User: The target is the Rad60/SUMO-like domain-containing protein from Aphis gossypii.

Target sequence: MTEDKGEDATEYMNLKILGHDNSVTPFKIKKHALLIKCLKTYFKIIGLDRVSVIFSFDGHRIIKTDTPSSLEMKEGDVIEVFLRQIGG

Starting minibinder: SSMSKSEKIRIFIKLLRKLLSRKKADNLTVELVVGDDNGDLITVTLSAPQLRKILRQYSDDELEKVLAELGVPKLEIIIEEEEEEEEEEQ

Co-folded model of the target and the binder:
Amino acid sequence: MTEDKGEDATEYMNLKILGHDNSVTPFKIKKHALLIKCLKTYFKIIGLDRVSVIFSFDGHRIIKTDTPSSLEMKEGDVIEVFLRQIGG
Amino acid sequence: SSMSKSEKIRIFIKLLRKLLSRKKADNLTVELVVGDDNGDLITVTLSAPQLRKILRQYSDDELEKVLAELGVPKLEIIIEEEEEEEEEEQ
Repeated sequence: MTEDKGEDATEYMNLKILGHDNSVTPFKIKKHALLIKCLKTYFKIIGLDRVSVIFSFDGHRIIKTDTPSSLEMKEGDVIEVFLRQIGG
Repeated sequence: SSMSKSEKIRIFIKLLRKLLSRKKADNLTVELVVGDDNGDLITVTLSAPQLRKILRQYSDDELEKVLAELGVPKLEIIIEEEEEEEEEEQ
């Protein structure tokens, strides 16, 4: 049994958001926090709440139940943001 | 006599606008902690250009309402100026 106190399951991960504008924004989140809920909260602050977006990791759409842990993300991983096509 | 969340948010917004108006502000970064305290928190590191974009999108009253609506329990400013010193010569 390896006892390293710096690796608790409640620890934060450092990740990056690659925005639709190609901006890169570092962020920190708990490994078991819901990614979509947290990212949507941030997006409301930056004024993108009227634009529907899709969050993607490793080529796959992130869904409401995904966490960094469930997606097996590692430090420094990137979440991509795409604008969802609205209308028609 | 203690300040409400709204008053703290309002003071934070005004301080941020003042800090970002300075000539040396381009090197400032701010950590913004948003979400609730039940474990669904995100800490976002924002550069001065990103912050200016946010502040241009909102009046102070609008931004206060957005932050209060999101239930942000605290706003933290961590200002790190780690590059070479720039000074005003005027």

Model: All structures here are predicted, and changes in binding are computed from them rather than measured.

User: What does Val44Met + Glu64Gln + Glu85Ile do to the binder?

Model: Val44, on the binder's second strand, touches target Tyr42; neither glutamate makes steady contact. The mutant is predicted to boost binding and becomes the incumbent. Met44 reaches target Thr25, Phe27, Thr41 and Tyr42, plausibly filling space between the target's strand and helix, while the other two stay clear. Binder Asp40 also gains a salt bridge to target Lys30.

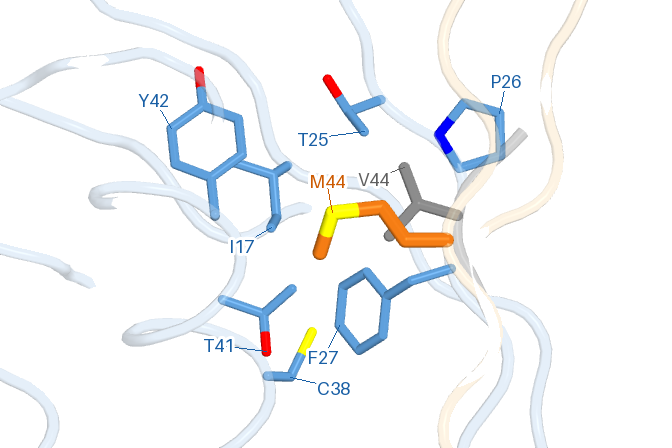
Val44Met near target Thr25, Phe27, Thr41 and Tyr42, with the old side chain gray, the new orange and target residues blue. The close-ups each come from a single predicted structure, whose polar contacts are dashed; only those that persist from model to model count as bonds in the text.

User: What about Asp36Lys + Lys53Glu + Leu63Ile?

Model: Asp36 rests against target Lys37, Lys53 pairs with target Asp21, and Leu63 grazes target Ile45. Predicted affinity decreases sharply, and no reliable binding arrangement emerges. Both charge reversals could bring like charges together.

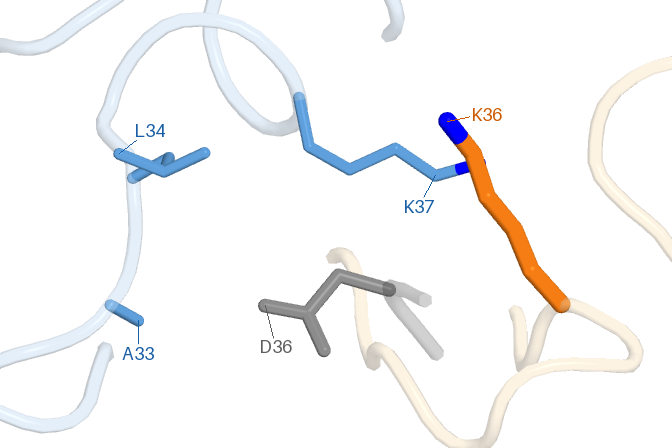
Asp36Lys, overlaid on the earlier pose, near target Ala33, Leu34 and Lys37.

User: And Ile42Val + Ile54Tyr + Glu69Lys?

Model: Ile42 contacts target Ile29, Lys37 and Cys38; Ile54, in the binder's second helix, meets target Ile45 and Ile46; Glu69 brushes target Lys44. This is a far poorer predicted binder, with no dependable pose. Shrinking one isoleucine and enlarging the other may spoil two hydrophobic fits.

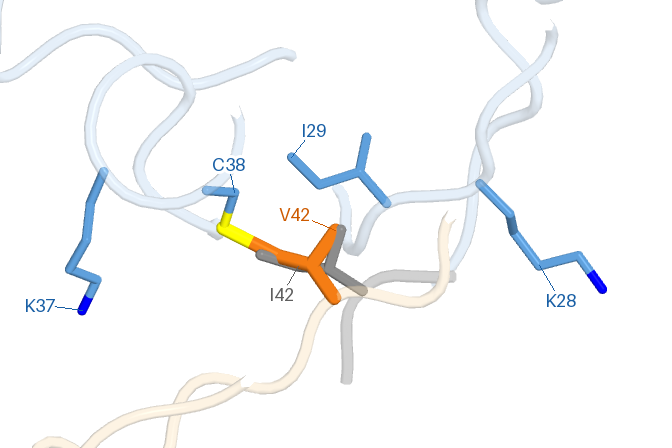
Ile42Val near target Ile29, Lys37 and Cys38.

User: How does Leu41Phe + Leu46Gln + Leu67Phe fare?

Model: These leucines make only glancing contact: Leu41 with target Lys28 and Ile29, Leu46 with target Thr25 and Ile45, Leu67 with target Ile45. Predicted binding is greatly reduced, and the placement becomes uncertain. Such light contacts explain little; the binder's own packing may suffer.

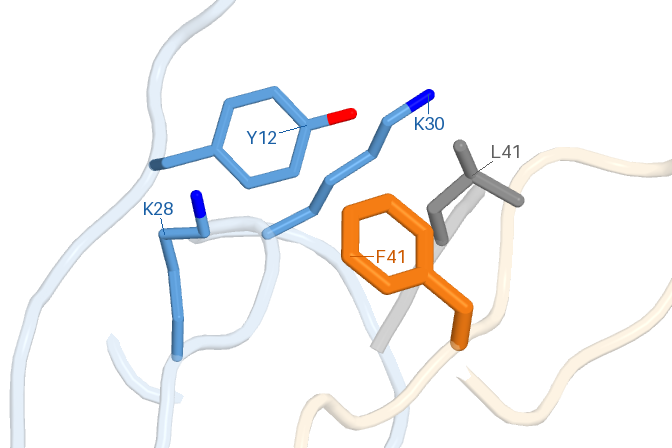
Leu41Phe near target Tyr12, Lys28 and Lys30.

User: What happens with Met44Phe + Thr45Gly + Leu67Val?

Model: Met44 spans target Thr25, Phe27, Thr41 and Tyr42, Thr45 lies against and backbone-bonds to target Pro26, and Leu67 skims target Ile45. The mutant is expected to hurt badly. Phe44 trades the target threonines for Cys38, Gly45 keeps only the backbone bond, and Val67 loses touch. A rigid ring may fit poorly, and glycine may loosen the strand.

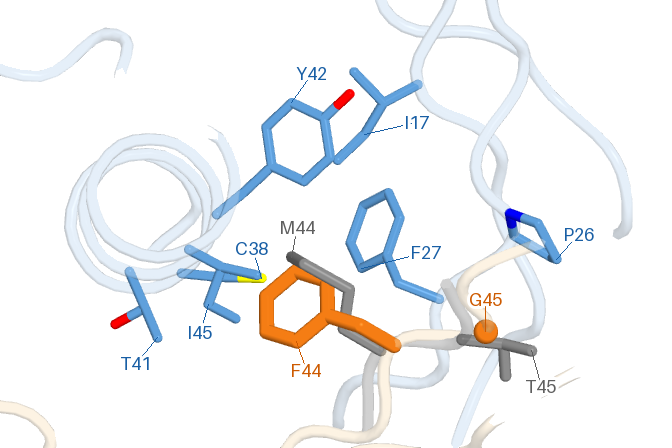
Met44Phe + Thr45Gly near target Pro26, Phe27, Cys38 and Tyr42.

User: What of Leu32Asn + Asp40Tyr + Leu70Ile?

Model: Leu32 grazes target Ile45, Asp40 pairs with target Lys30, and Leu70, in the binder's third helix, leans on target Thr41 and Lys44. Predicted affinity decreases steeply, leaving no trustworthy pose. Removing the salt bridge may contribute.

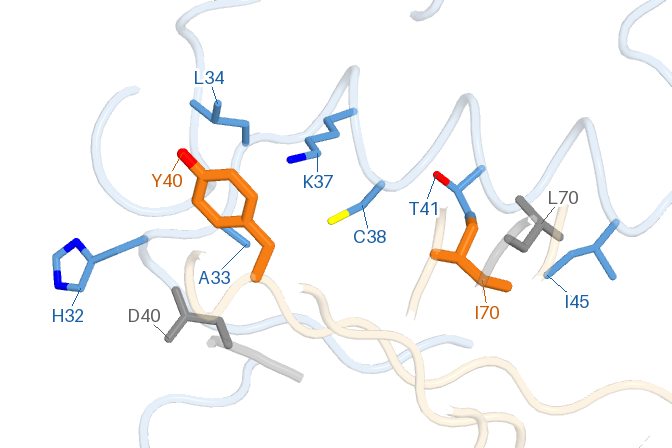
Asp40Tyr + Leu70Ile near target Lys37, Cys38, Thr41 and Ile45.

User: How about Gln57Lys + Pro73Ile + Glu89Leu?

Model: Gln57, in the second helix, just reaches target Ile46 and Gly47; the others lack steady contacts. Predicted binding is improved, making this the incumbent. Lys57 lies against target Gly47 and hydrogen-bonds to its backbone, just past the target helix. That is the likeliest contribution, since Ile73 and Leu89 gain no contact.

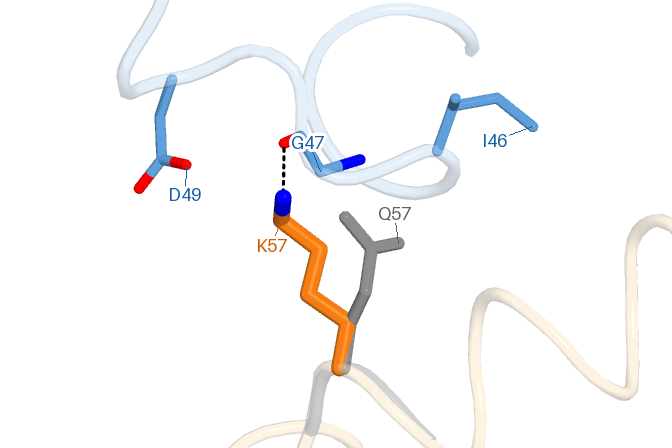
Gln57Lys near target Ile46, Gly47 and Asp49.

User: And Asp40Thr + Ile42Met + Tyr58Glu?

Model: Asp40 pairs with target Lys30, Ile42 touches target Ile29, Lys37 and Cys38, and Tyr58 contacts target Gly47 and bonds to the target's Lys44 backbone. The mutant is predicted to diminish binding. Thr40 makes a backbone hydrogen bond to target Tyr12, Met42 exchanges target Lys37 for Thr41, and Glu58 disengages. Losing the salt bridge and tyrosine contacts probably outweighs the gains.

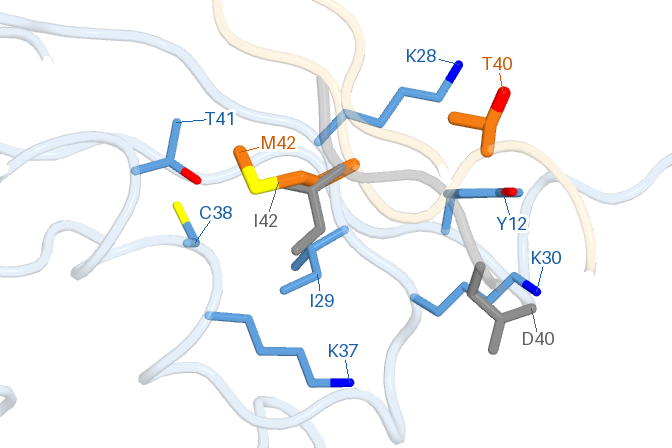
Asp40Thr + Ile42Met near target Tyr12, Ile29, Lys30 and Cys38.

User: What does Leu41Tyr + Leu63Phe + Leu70Gln do?

Model: Leu41 brushes target Tyr12, Lys28 and Ile29, and Leu63 target Ile45; Leu70 rests on target Thr41 and Lys44, with a backbone bond to target Lys37. Predicted binding is essentially unchanged, so the incumbent stays. Tyr41 gains a backbone bond to target Tyr12, Phe63 settles against target Ile45, and Gln70 keeps leucine's contacts while hydrogen-bonding to target Thr41. Glutamine seems an adequate substitute on this partly polar surface.

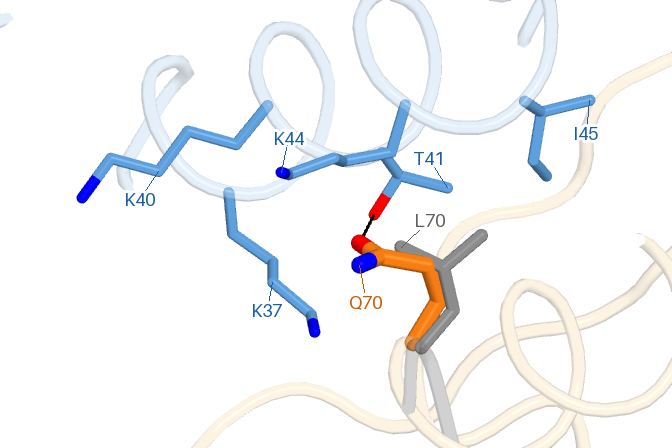
Leu70Gln near target Lys37, Thr41 and Lys44.

User: What about Ile11Glu + Gly35Lys + Met44Ala?

Model: Ile11 has no steady contact, Gly35 skims target Lys37, and Met44 covers target Thr25, Phe27, Thr41 and Tyr42. Predicted affinity holds about level. Glu11 and Lys35 add no contacts, and Ala44 retains only target Phe27. Binder Ile42 now also reaches that ring, perhaps compensating, so methionine appears dispensable.

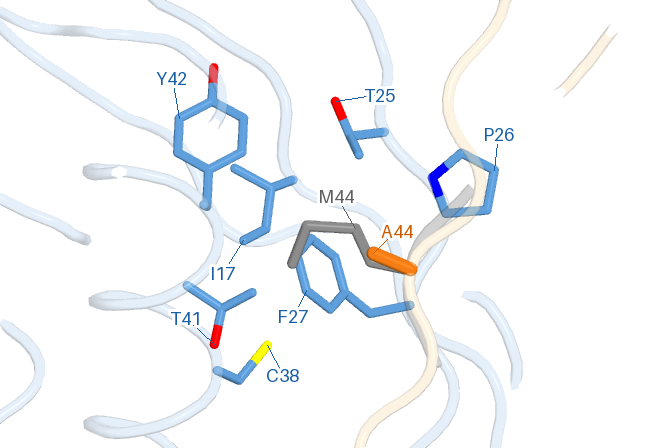
Met44Ala near target Thr25, Phe27, Thr41 and Tyr42.

User: How does Leu32Met + Leu41Ile + Ile54Glu compare?

Model: Leu32 touches target Ile45, Leu41 grazes target Tyr12, Lys28 and Ile29, and Ile54 meets target Ile45 and Ile46. Predicted binding is severely reduced. Met32 keeps its partner and Ile41 contacts target Tyr12, but Glu54 holds only target Ile46. A charge against this hydrophobic patch is probably costly.

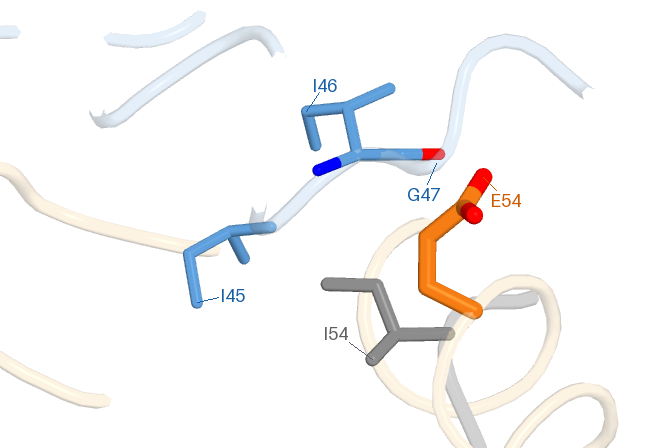
Ile54Glu near target Ile45, Ile46 and Gly47.

User: And Ile42Tyr + Thr43Met + Leu46Ile?

Model: Ile42 sits against target Ile29, Lys37 and Cys38, Thr43 pairs backbones with target Lys28, and Leu46 brushes target Thr25, Ile45 and Ile46. This is a poorer predicted binder. Tyr42 keeps the same partners, Met43 adds packing on target Lys28, and Ile46 of the binder still grazes target Ile45. These contacts leave the decline unexplained.

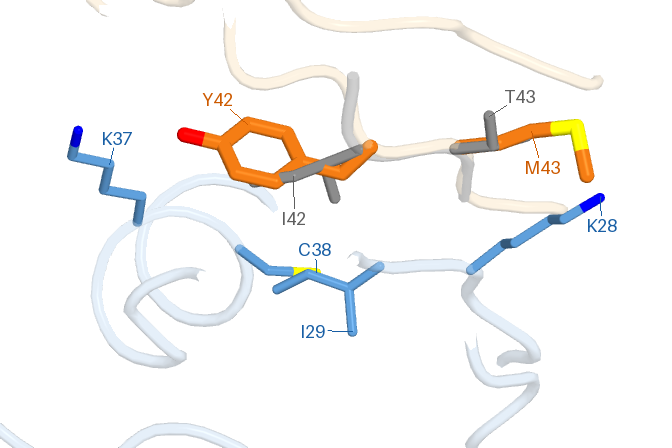
Ile42Tyr + Thr43Met near target Lys28, Ile29, Lys37 and Cys38.

User: What comes of Val34Lys + Asp40Leu + Glu69Tyr?

Model: Val34 touches target Lys37, Asp40 pairs with target Lys30, and Glu69 skims target Lys44. The mutant is predicted to diminish binding drastically, with no convincing pose. Adding a positive charge and removing two negative ones likely suits this lysine-rich face poorly.

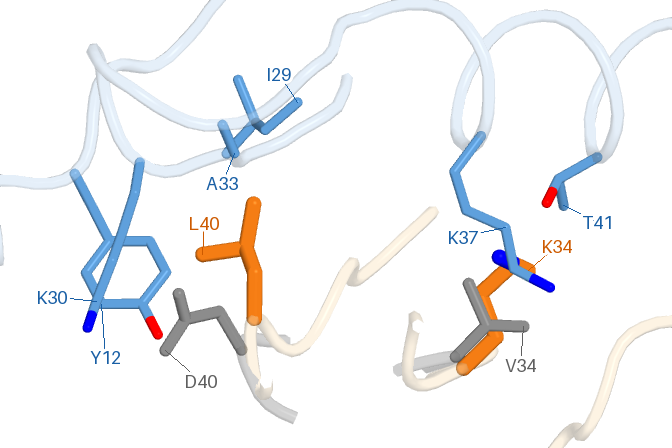
Val34Lys + Asp40Leu, overlaid on the earlier pose, near target Lys30 and Lys37.

User: What of Leu46Val + Leu67Pro + Leu70Ala?

Model: Leu46 grazes target Thr25, Ile45 and Ile46, Leu67 contacts target Ile45, and Leu70 meets target Lys37, Thr41 and Lys44. Predicted affinity decreases heavily, and the docking is unresolved. Proline may disrupt the third helix, while alanine offers little packing surface.

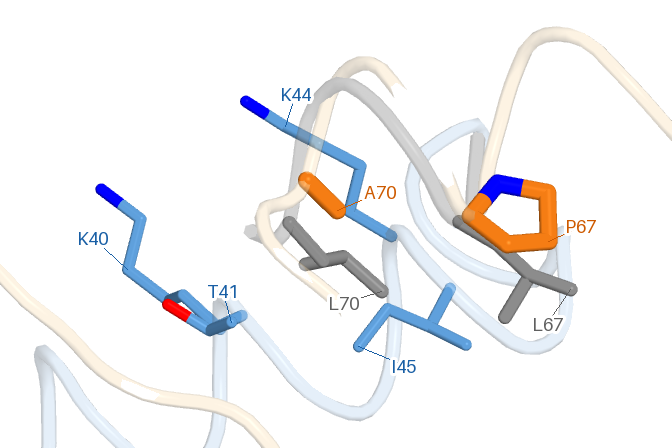
Leu67Pro + Leu70Ala near target Thr41, Lys44 and Ile45.

User: How about Ile42Asp + Thr43Leu + Lys57Arg?

Model: Ile42 contacts target Ile29, Lys37 and Cys38, Thr43 bonds to the target's Lys28 backbone, and Lys57 to that of Gly47. The mutant is expected to hurt. Leu43 keeps its bond, but Asp42 retains only target Cys38, and Arg57 leaves target Gly47 and lies near target Arg50. Lost packing and charge repulsion could both matter.

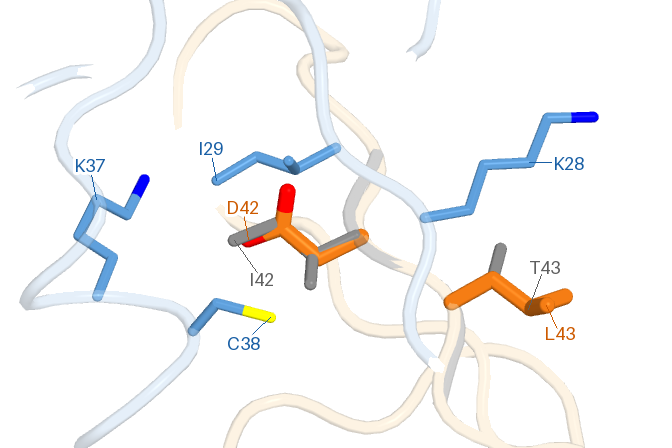
Ile42Asp + Thr43Leu near target Lys28, Ile29, Lys37 and Cys38.

User: And Leu28Val + Thr29Ile + Leu41Glu?

Model: Binder Leu28 and Thr29 lack steady contacts, while Leu41 brushes target Tyr12, Lys28 and Ile29. Predicted binding is about the same. Glu41 makes the same faint contacts and the others still make none, suggesting these positions are peripheral.

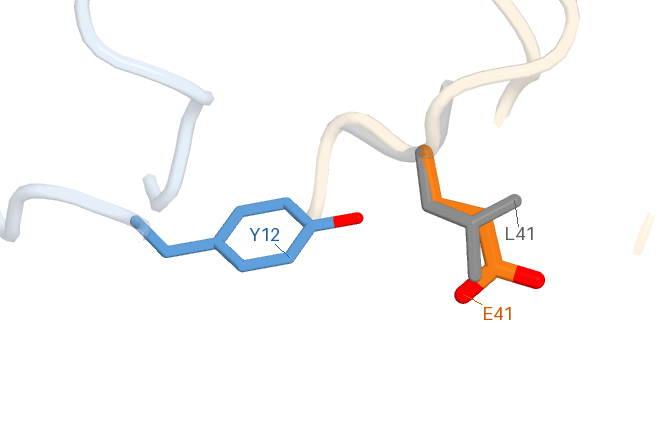
Leu41Glu near target Tyr12.

User: What does Ile42Ser + Thr43Val + Gln50Ser do?

Model: Ile42 rests on target Ile29, Lys37 and Cys38, Thr43 pairs with target Lys28, and Gln50 touches target Ser23 and hydrogen-bonds to target Thr25. Predicted affinity decreases. Val43 preserves the backbone bond, but Ser42 only skims its neighbors and Ser50 loses the hydrogen bond. Both serines seem too short.

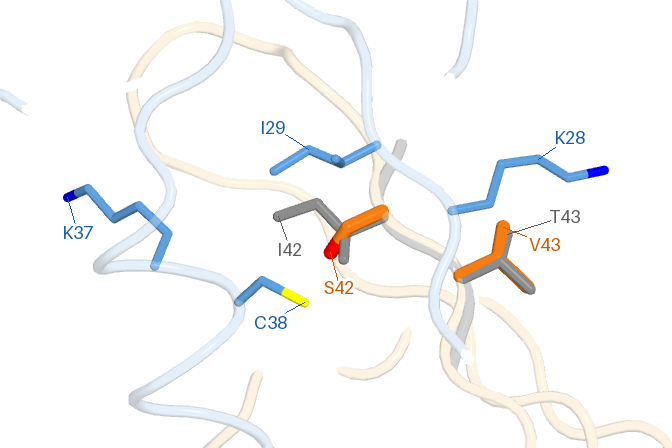
Ile42Ser + Thr43Val near target Lys28, Ile29, Lys37 and Cys38.

User: Which design is best overall?

Model: The incumbent carrying Val44Met + Gln57Lys + Glu64Gln + Pro73Ile + Glu85Ile + Glu89Leu is a far better predicted binder than the start, with a confidently modelled interface.

Its sequence: SSMSKSEKIRIFIKLLRKLLSRKKADNLTVELVVGDDNGDLITMTLSAPQLRKILRKYSDDELQKVLAELGVIKLEIIIEEEEEIEEELQ

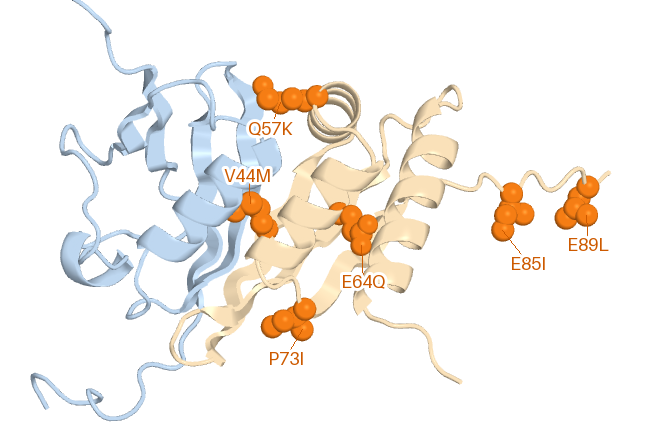
The whole final complex, with the target pale blue, the binder pale orange and side chains that differ from the start as orange spheres.

User: What does this target want from a binder?

Model: Swaps always come in groups, so single-position preferences are inferences. The predictions favor a strand whose positions 43 and 45 pair backbones with target Lys28 and Pro26. Alongside, they favor isoleucine at 42 against target Ile29 and Cys38, and methionine at 44 against target Phe27, though alanine is tolerated there. The target's Ile45 and Ile46 patch suits aliphatic side chains such as binder Leu32, Ile54 and Leu67, while leucine or glutamine at 70 covers target Thr41 and Lys44.

Around that core, the favored polar pairs, binder first, are Asp40 with Lys30, Gln50 with Thr25, Lys53 with Asp21, and Lys57 and Tyr58 with backbone near the target helix's end. The predictions argue against like charges facing each other, charge or extra bulk at 54, replacing binder Ile42, and glycine in the pairing strand or proline in the third helix.